The starting design is an 80-residue minibinder that rests two helices against a putative acetyltransferase from Pseudomonadota.

Target: MADASPVEANFADPTFLELVDLHLSAMREHSPPDSVHALGASGLAEDGTSAFVILQDGRAVSMGALRQVDEGTFEIKSMRTHPHHLGQGHGRSMLEHLIARAAALSARRVSLETGSGLAFEPALALYRSRGFVPGPAFGNYEATAFNQFLHLDLTPDTEFPA

Starting design: QRRKSPRERKRELLAALRFLDEAAEEAERRMPPERAREVSRFLMDLYFFFYGLGALDRFEPFARRYHDRQLEEAEEEALN

This is the structural model for those sequences.
């Protein structure tokens, strides 16, 4: 009910940097070496990328980031909930926050790249349940046998666009 | 004596984080996993130490000396 709304990530917070390391380790464990595109802490701090966390008891328990790819497309990156805090809706809460943020920035589309295999199925289920659909590679990504690309169209219905 | 601008602080933050990212990648490639974890934890502690002092511009010289020595020791162990 009273949910902890996502806030901007704090690069002086050890619990946030721990989530970044956890995410990188998980991606390396479950992805071919040439398919790891996860951002390190510096990439999350760069202009054009906004990183967010959900805090619980003063600790960062879930994170996500939004990066501008072009004028109309924003990419979701770095989605990770701490294993001890799974099953509490943090992933969905973060996803909704990022979509709302992209919409407020007039995005026409929100996109993401993810991997294949059992480790990626929970995130894929979340994205599909929110209306993301499979589509082509975007940005500088190239399609491979391992990666998948999902997209969410934020443009108004075609009836009478404003 | 001089107070740092927000832009200067951001530049120093980005530089420190870039060093941490690069050092972690290098350790993963060139050190045994246990040593890489120890090195990364120490560099992170050092980062927070200098962050708390408002002296991130001084982080990299100390961090680089430590990291370079750990790389040399890991390579010597692999040759022996």
């Amino acid at each position: 009910m009273a949910d902890a709304s996502p806030v901007e990530a704090n690069f002086a917070d050890p619990t946030f940097l721990e989530l970044v390391d956890l995410h990188l380790s998980a991606m390396r464990e479950h992805s071919p070496p040439d398919s790891v595109h996860a951002l390190g802490a510096s990439g999350l701090a760069e202009d054009g990328t906004s990183a967010f966390v959900i805090l619980q008891d003063g600790r960062a328990v879930s994170m996500g980031a939004l990066r501008q790819v072009d004028e109309g497309t924003f990419e979701i990156k770095s989605m990770r909930t701490h294993p001890h805090h799974l099953g509490q809706g943090h992933g969905r809460s973060m996803l909704e926050h990022l979509i709302a943020r992209a919409a407020a920035l007039s995005a026409r589309r929100v996109s993401l790249e993810t991997g294949s295999g059992l480790a990626f199925e929970p995130a894929l289920a979340l994205y599909r349940s929110r209306g993301f659909v499979p589509g082509p590679a975007f940005g500088n990504y190239e399609a491979t046998a391992f990666n998948q690309f999902l997209h969410l169209d934020l443009t108004p219905d075609t009836e009478f666009p404003a | 004596q001089r107070r740092k601008s927000p832009r200067e602080r951001k530049r120093e933050l980005l530089a420190a984080l870039r060093f941490l990212d690069e050092a972690a990648e290098e350790a993963e490639r060139r050190m045994p996993p246990e040593r890489a974890r120890e090195v990364s934890r120490f560099l992170m502690d050092l980062y927070f130490f200098f962050y708390g002092l408002g002296a991130l511009d001084r982080f990299e010289p100390f961090a680089r000396r430590y990291h370079d020595r750990q790389l040399e020791e890991a390579e010597e162990e692999a040759l022996n």

On the binder's first helix, Asp21 hydrogen-bonds to the target's Ser42 and to the backbone of Ala41 and Ser42. Nearby, binder Leu17 lies against target Phe11, Ala41 and Ser42. On the second helix, Met44, Tyr47, Phe48 and Tyr51 cover part of the target from Phe11 to Leu17.

All structures and effects here come from computation, not experiment. Each trial mutates the reference, the best binder so far.

## Trial 1: Positions 28 and 48

Problem: What does Glu28Gln/Phe48Asn do to the starting design?

Solution: It gives a far poorer predicted binder, with no reliable placement on the target. Glu28 only grazed target Arg28, while Phe48 covered Ala12, Asp13, Pro14 and Leu17. Polar asparagine may suit that largely nonpolar patch badly, but neither mutation is isolated.

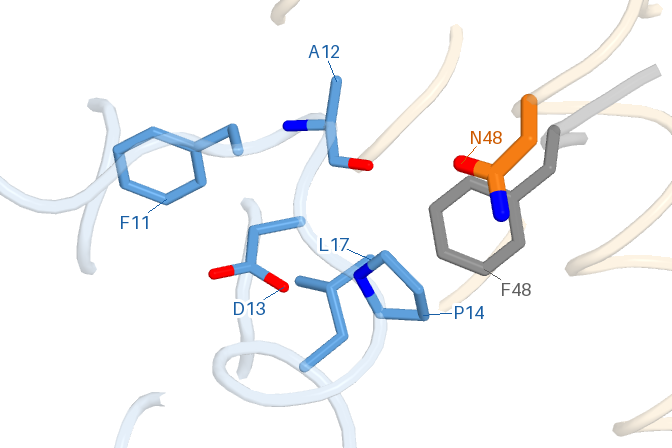
Phe48Asn near target Ala12, Pro14 and Leu17, with the old side chain gray, the new one orange and target residues blue. In every panel, a dashed line is a polar contact in that particular model; only those that persist from model to model count as bonds in the text.

## Trial 2: Position 21

Problem: How does Asp21Asn fare?

Solution: The variant is a much poorer predicted binder and cannot be placed with confidence. Asparagine keeps aspartate's size but loses its charge, which probably strengthens the hydrogen bonds at target Ala41 and Ser42.

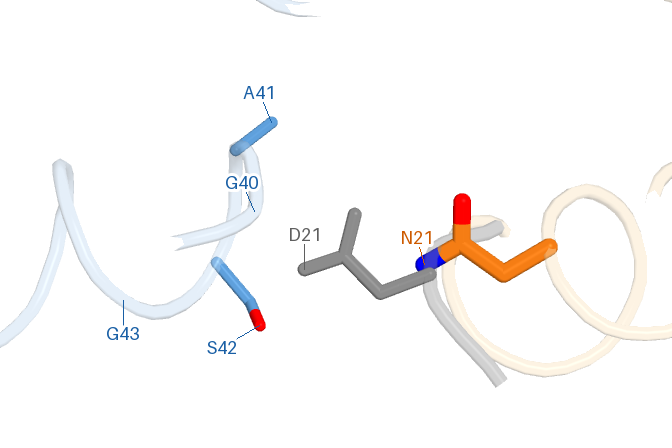
Asp21Asn, overlaid on the reference pose, near target Gly40 to Gly43.

## Trial 3: Position 48

Problem: What follows from Phe48Arg?

Solution: A poorer predicted binder results. Of the target patch that phenylalanine covered, arginine touches only Pro14. A long, charged side chain may be ill-suited to this surface.

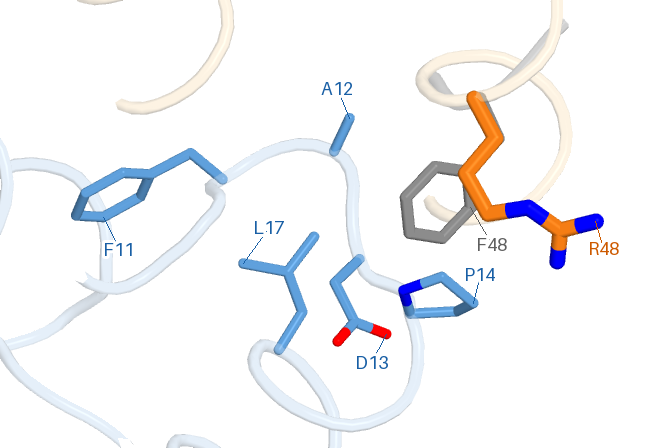
Phe48Arg near target Ala12, Asp13, Pro14 and Leu17.

## Trial 4: Position 21

Problem: What is the effect of Asp21Gln?

Solution: This is a far poorer predicted binder, with an uncertain pose. Glutamine is neutral and longer than aspartate, so it probably cannot reproduce the bonds to target Ala41 and Ser42.

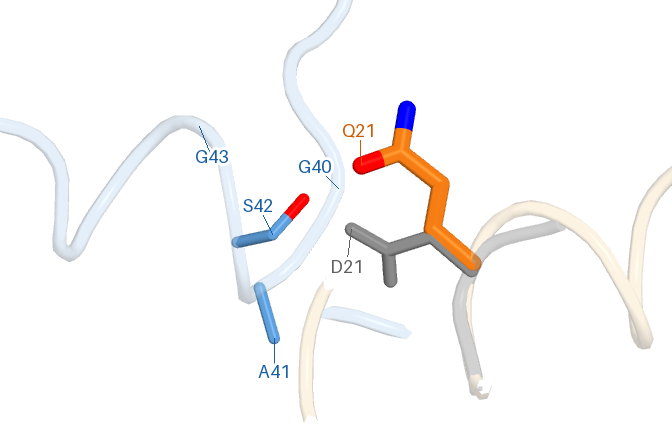
Asp21Gln, overlaid on the reference pose, near target Gly40 to Gly43.

## Trial 5: Position 18

Problem: How does Arg18His compare?

Solution: It is a much poorer predicted binder, with no dependable pose. Arginine on the first helix touched target Ser42 and formed a salt bridge with Glu46. Histidine, shorter and mostly neutral, may fit there less well.

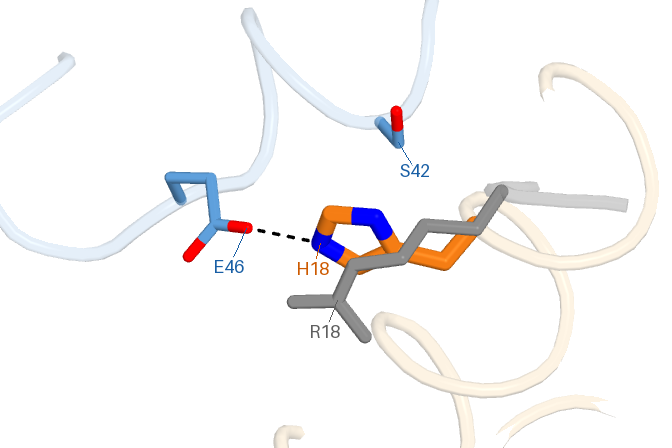
Arg18His near target Ser42 and Glu46.

## Trial 6: Positions 48 and 51

Problem: What happens with Phe48Ala/Tyr51His?

Solution: The pair makes a better predicted binder and becomes the reference. Ala48 retains only target Pro14, and His51 touches Ala12 as tyrosine did. Binder Arg41 gains a salt bridge with target Glu18, while Arg18 loses its contacts and binder Asp21 nears the like-charged target Asp21.

Smaller side chains may let the second helix settle differently, though neither mutation can be credited alone. Evidently the model can do without both the Phe48 ring and the Glu46 salt bridge.

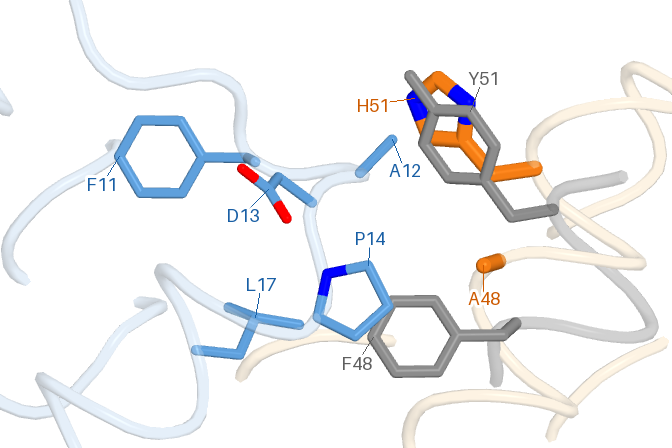
Phe48Ala/Tyr51His near target Ala12, Pro14 and Leu17.

## Trial 7: Positions 17 and 21

Problem: What does Leu17Met/Asp21Gln do?

Solution: The result is a far poorer predicted binder without a trustworthy pose. Both original residues touched target Ala41 and Ser42. Asp21Gln was already damaging alone, so methionine's effect is unknown.

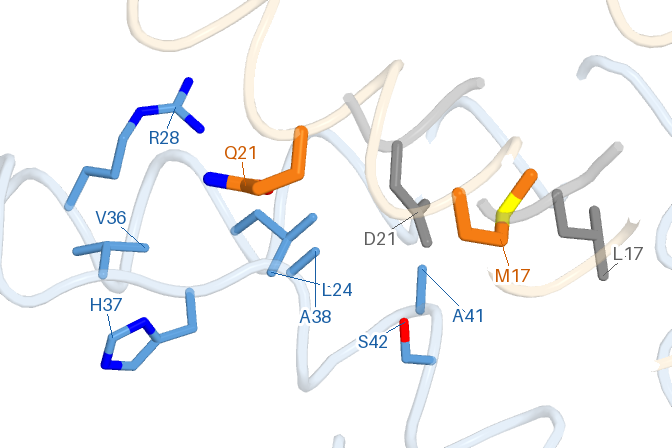
Leu17Met/Asp21Gln with target Leu24, Arg28, His37, Ala41 and Ser42.

## Trial 8: Positions 45 and 47

Problem: How does Asp45Ser/Tyr47Trp fare?

Solution: It too is a much poorer predicted binder, and its placement is uncertain. Asp45 only brushed target Pro14, whereas Tyr47 touched Phe11 and Leu17 and hydrogen-bonded to the Phe11 backbone. Tryptophan may be too bulky, though serine could also contribute.

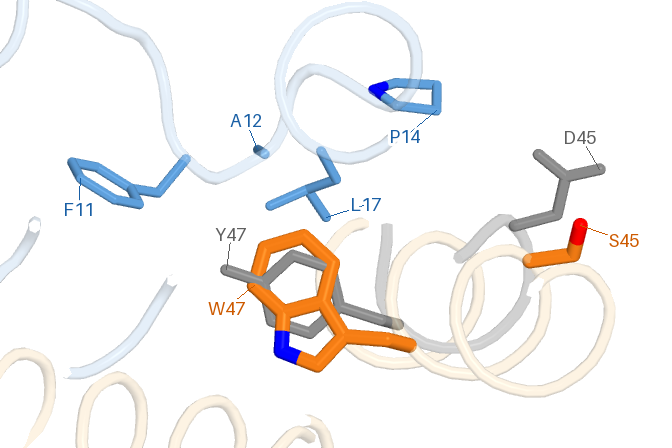
Asp45Ser/Tyr47Trp near target Phe11, Ala12, Pro14 and Leu17.

## Trial 9: Position 21

Problem: What does Asp21Asn do in the current reference?

Solution: Again it yields a far poorer predicted binder with no reliable pose. Removing the charge should ease any repulsion from target Asp21, but the aspartate's bonds to Ala41 and Ser42 seem to matter more.

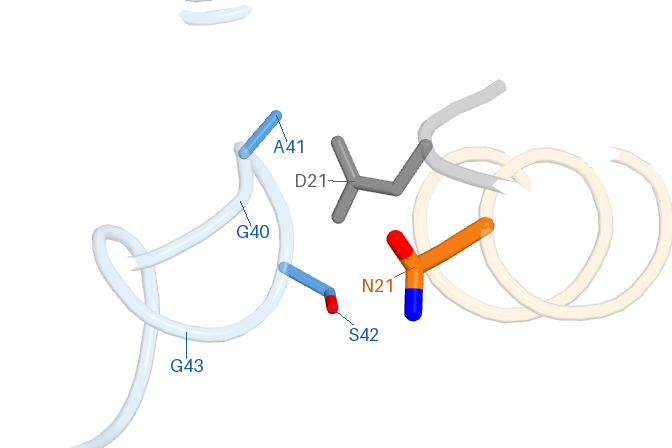
Asp21Asn near target Gly40 to Gly43.

## Trial 10: Position 17

Problem: What comes of Leu17Ala?

Solution: A much poorer predicted binder emerges, one that cannot be positioned confidently. Leucine spanned target Phe11, Ala41 and Ser42. Alanine's methyl group probably leaves a gap between them.

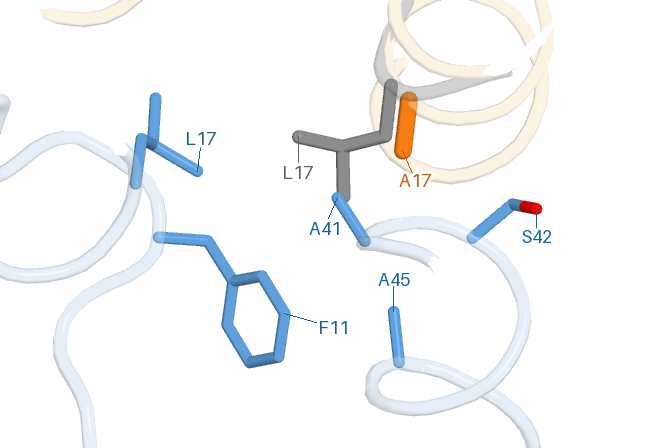
Leu17Ala near target Phe11, Ala41 and Ser42.

## Trial 11: Positions 24 and 47

Problem: How does Ala24Ser/Tyr47Val compare?

Solution: This is a better predicted binder, and it becomes the reference. Ala24 grazed target Asp21, while Ser24 makes no lasting contact. Val47 gives up tyrosine's hydrogen bond and only skims target Phe11 and Ala12.

Elsewhere, binder Leu13, Arg18 and Leu20 gain contact with target Phe11, Ser42 and Leu17, respectively, and the two Asp21 residues move apart. Less bulk at position 47 may help the first helix seat itself, but the mutations are not tested separately.

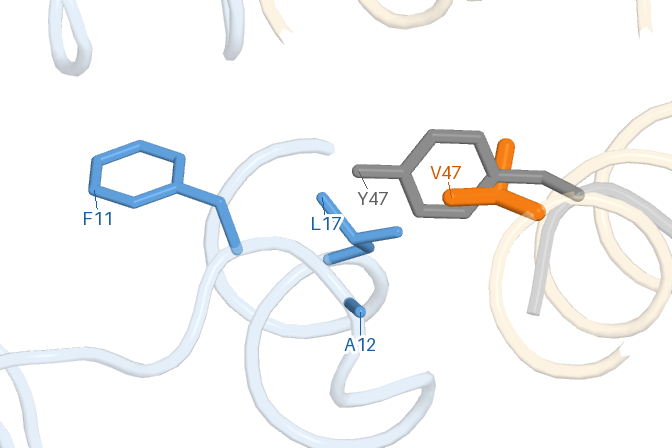
Tyr47Val near target Phe11, Ala12 and Leu17.

## Trial 12: Position 21

Problem: What is the effect of Asp21Ser?

Solution: The design becomes a far poorer predicted binder, with a doubtful pose. Serine can hydrogen-bond, but it is short and neutral, and probably cannot replace the carboxylate at target Ala41 and Ser42.

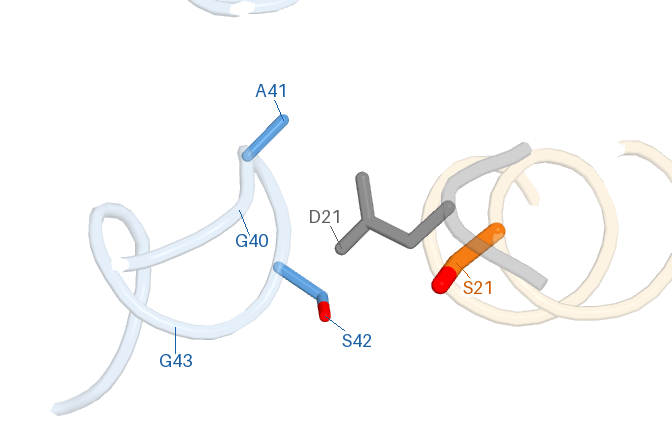
Asp21Ser near target Gly40 to Gly43.

## Trial 13: Positions 18 and 21

Problem: What follows from Arg18Gln/Asp21Met?

Solution: Together they give a much poorer predicted binder that finds no convincing placement. Both original residues touched target Ser42. Methionine lacks aspartate's strong hydrogen-bond acceptors, which could suffice to explain the result, so glutamine's share is unknown.

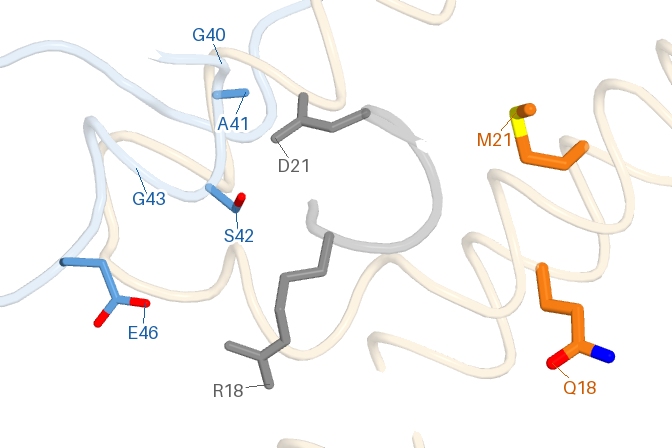
Arg18Gln/Asp21Met, overlaid on the reference pose, near target Gly40 to Gly43 and Glu46.

## Trial 14: Positions 14 and 21

Problem: How does Leu14Ile/Asp21Lys fare?

Solution: It is a far poorer predicted binder, lacking a reliable pose. Leu14 lay against target Ala45 and Glu46. Lysine reverses the charge facing Ala41 and Ser42 and is the likelier cause, although isoleucine is not tested alone.

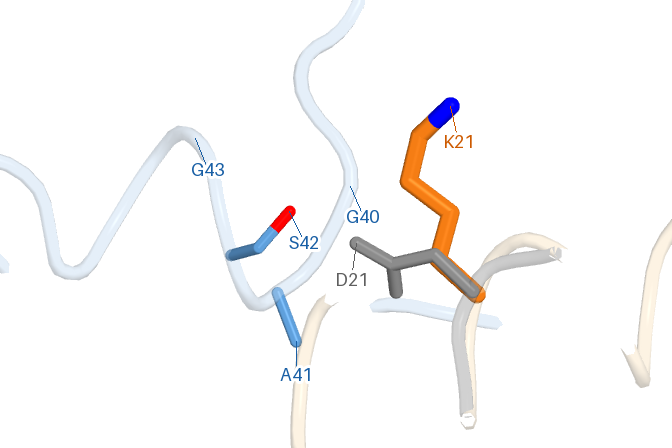
Asp21Lys, overlaid on the reference pose, near target Gly40 to Gly43.

## Trial 15: Position 44

Problem: What does Met44Ile do?

Solution: It produces a better predicted binder, the new reference. Methionine touched target Pro14, Leu17, Glu18 and Asp21, whereas isoleucine keeps only nonpolar Pro14 and Leu17. Its compact shape may let the first helix draw closer: binder Leu17 now meets target Leu17, Glu25 touches target Arg28, and Glu28 hydrogen-bonds to target Ser25.

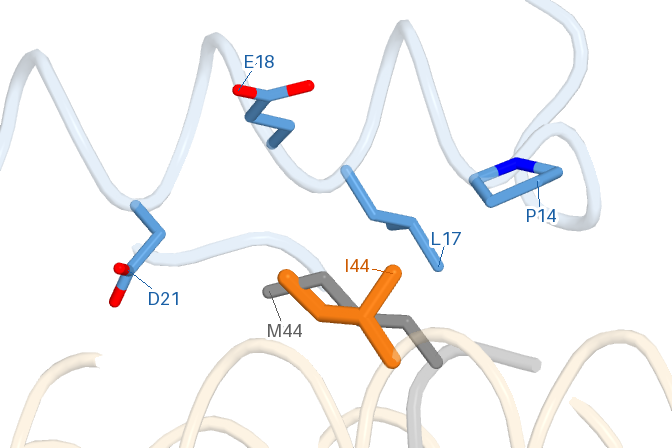
Met44Ile near target Pro14, Leu17, Glu18 and Asp21.

## Trial 16: Position 41

Problem: What happens with Arg41Asp?

Solution: The variant is a poorer predicted binder. The salt bridge with target Glu18 gives way to neighbouring negative charges, which probably repel. Binder Arg37 gains a salt bridge with target Asp21, but Val47 loses contact with target Leu17.

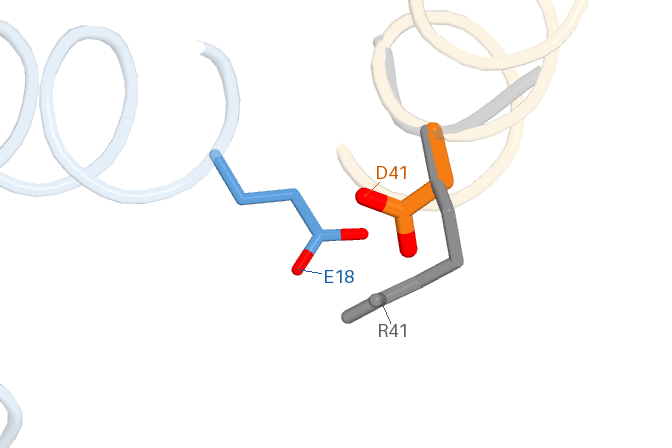
Arg41Asp near target Glu18.

## What the target favors

The best design comes from trial 15 and carries Ala24Ser/Met44Ile/Tyr47Val/Phe48Ala/Tyr51His. It is a far better predicted binder than the start, with a confidently modelled interface.

Final design: QRRKSPRERKRELLAALRFLDEASEEAERRMPPERAREVSRFLIDLVAFFHGLGALDRFEPFARRYHDRQLEEAEEEALN

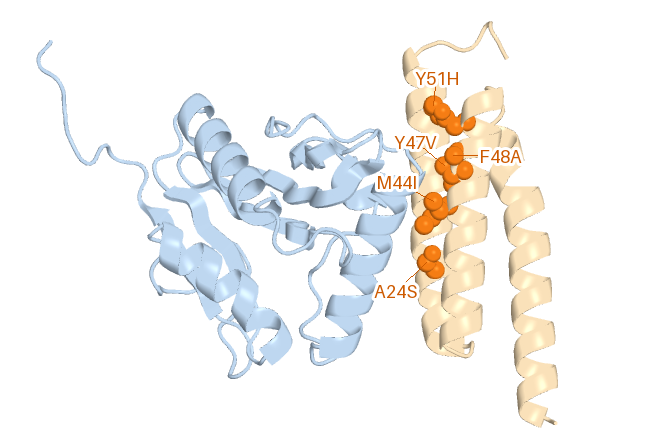
The final complex, with the target pale blue, the binder pale orange and side chains that differ from the start as orange spheres.

On the binder's first helix, the predictions favor Asp21 bonded to target Ala41 and Ser42, with Leu17 filling the space beside Phe11. Arg18 is preferred to histidine, and Glu28 pairs with target Ser25 and Arg28.

On the second helix, they favor positive Arg41 opposite target Glu18 and compact, nonpolar Ile44 against Pro14 and Leu17. Smaller residues at 47, 48 and 51 also fare well, though that evidence comes from paired mutations.

The predictions argue against replacing Asp21, shrinking Leu17, or placing aspartate at 41 or arginine at 48. Less certainly, they also disfavor tryptophan at 47 and asparagine at 48.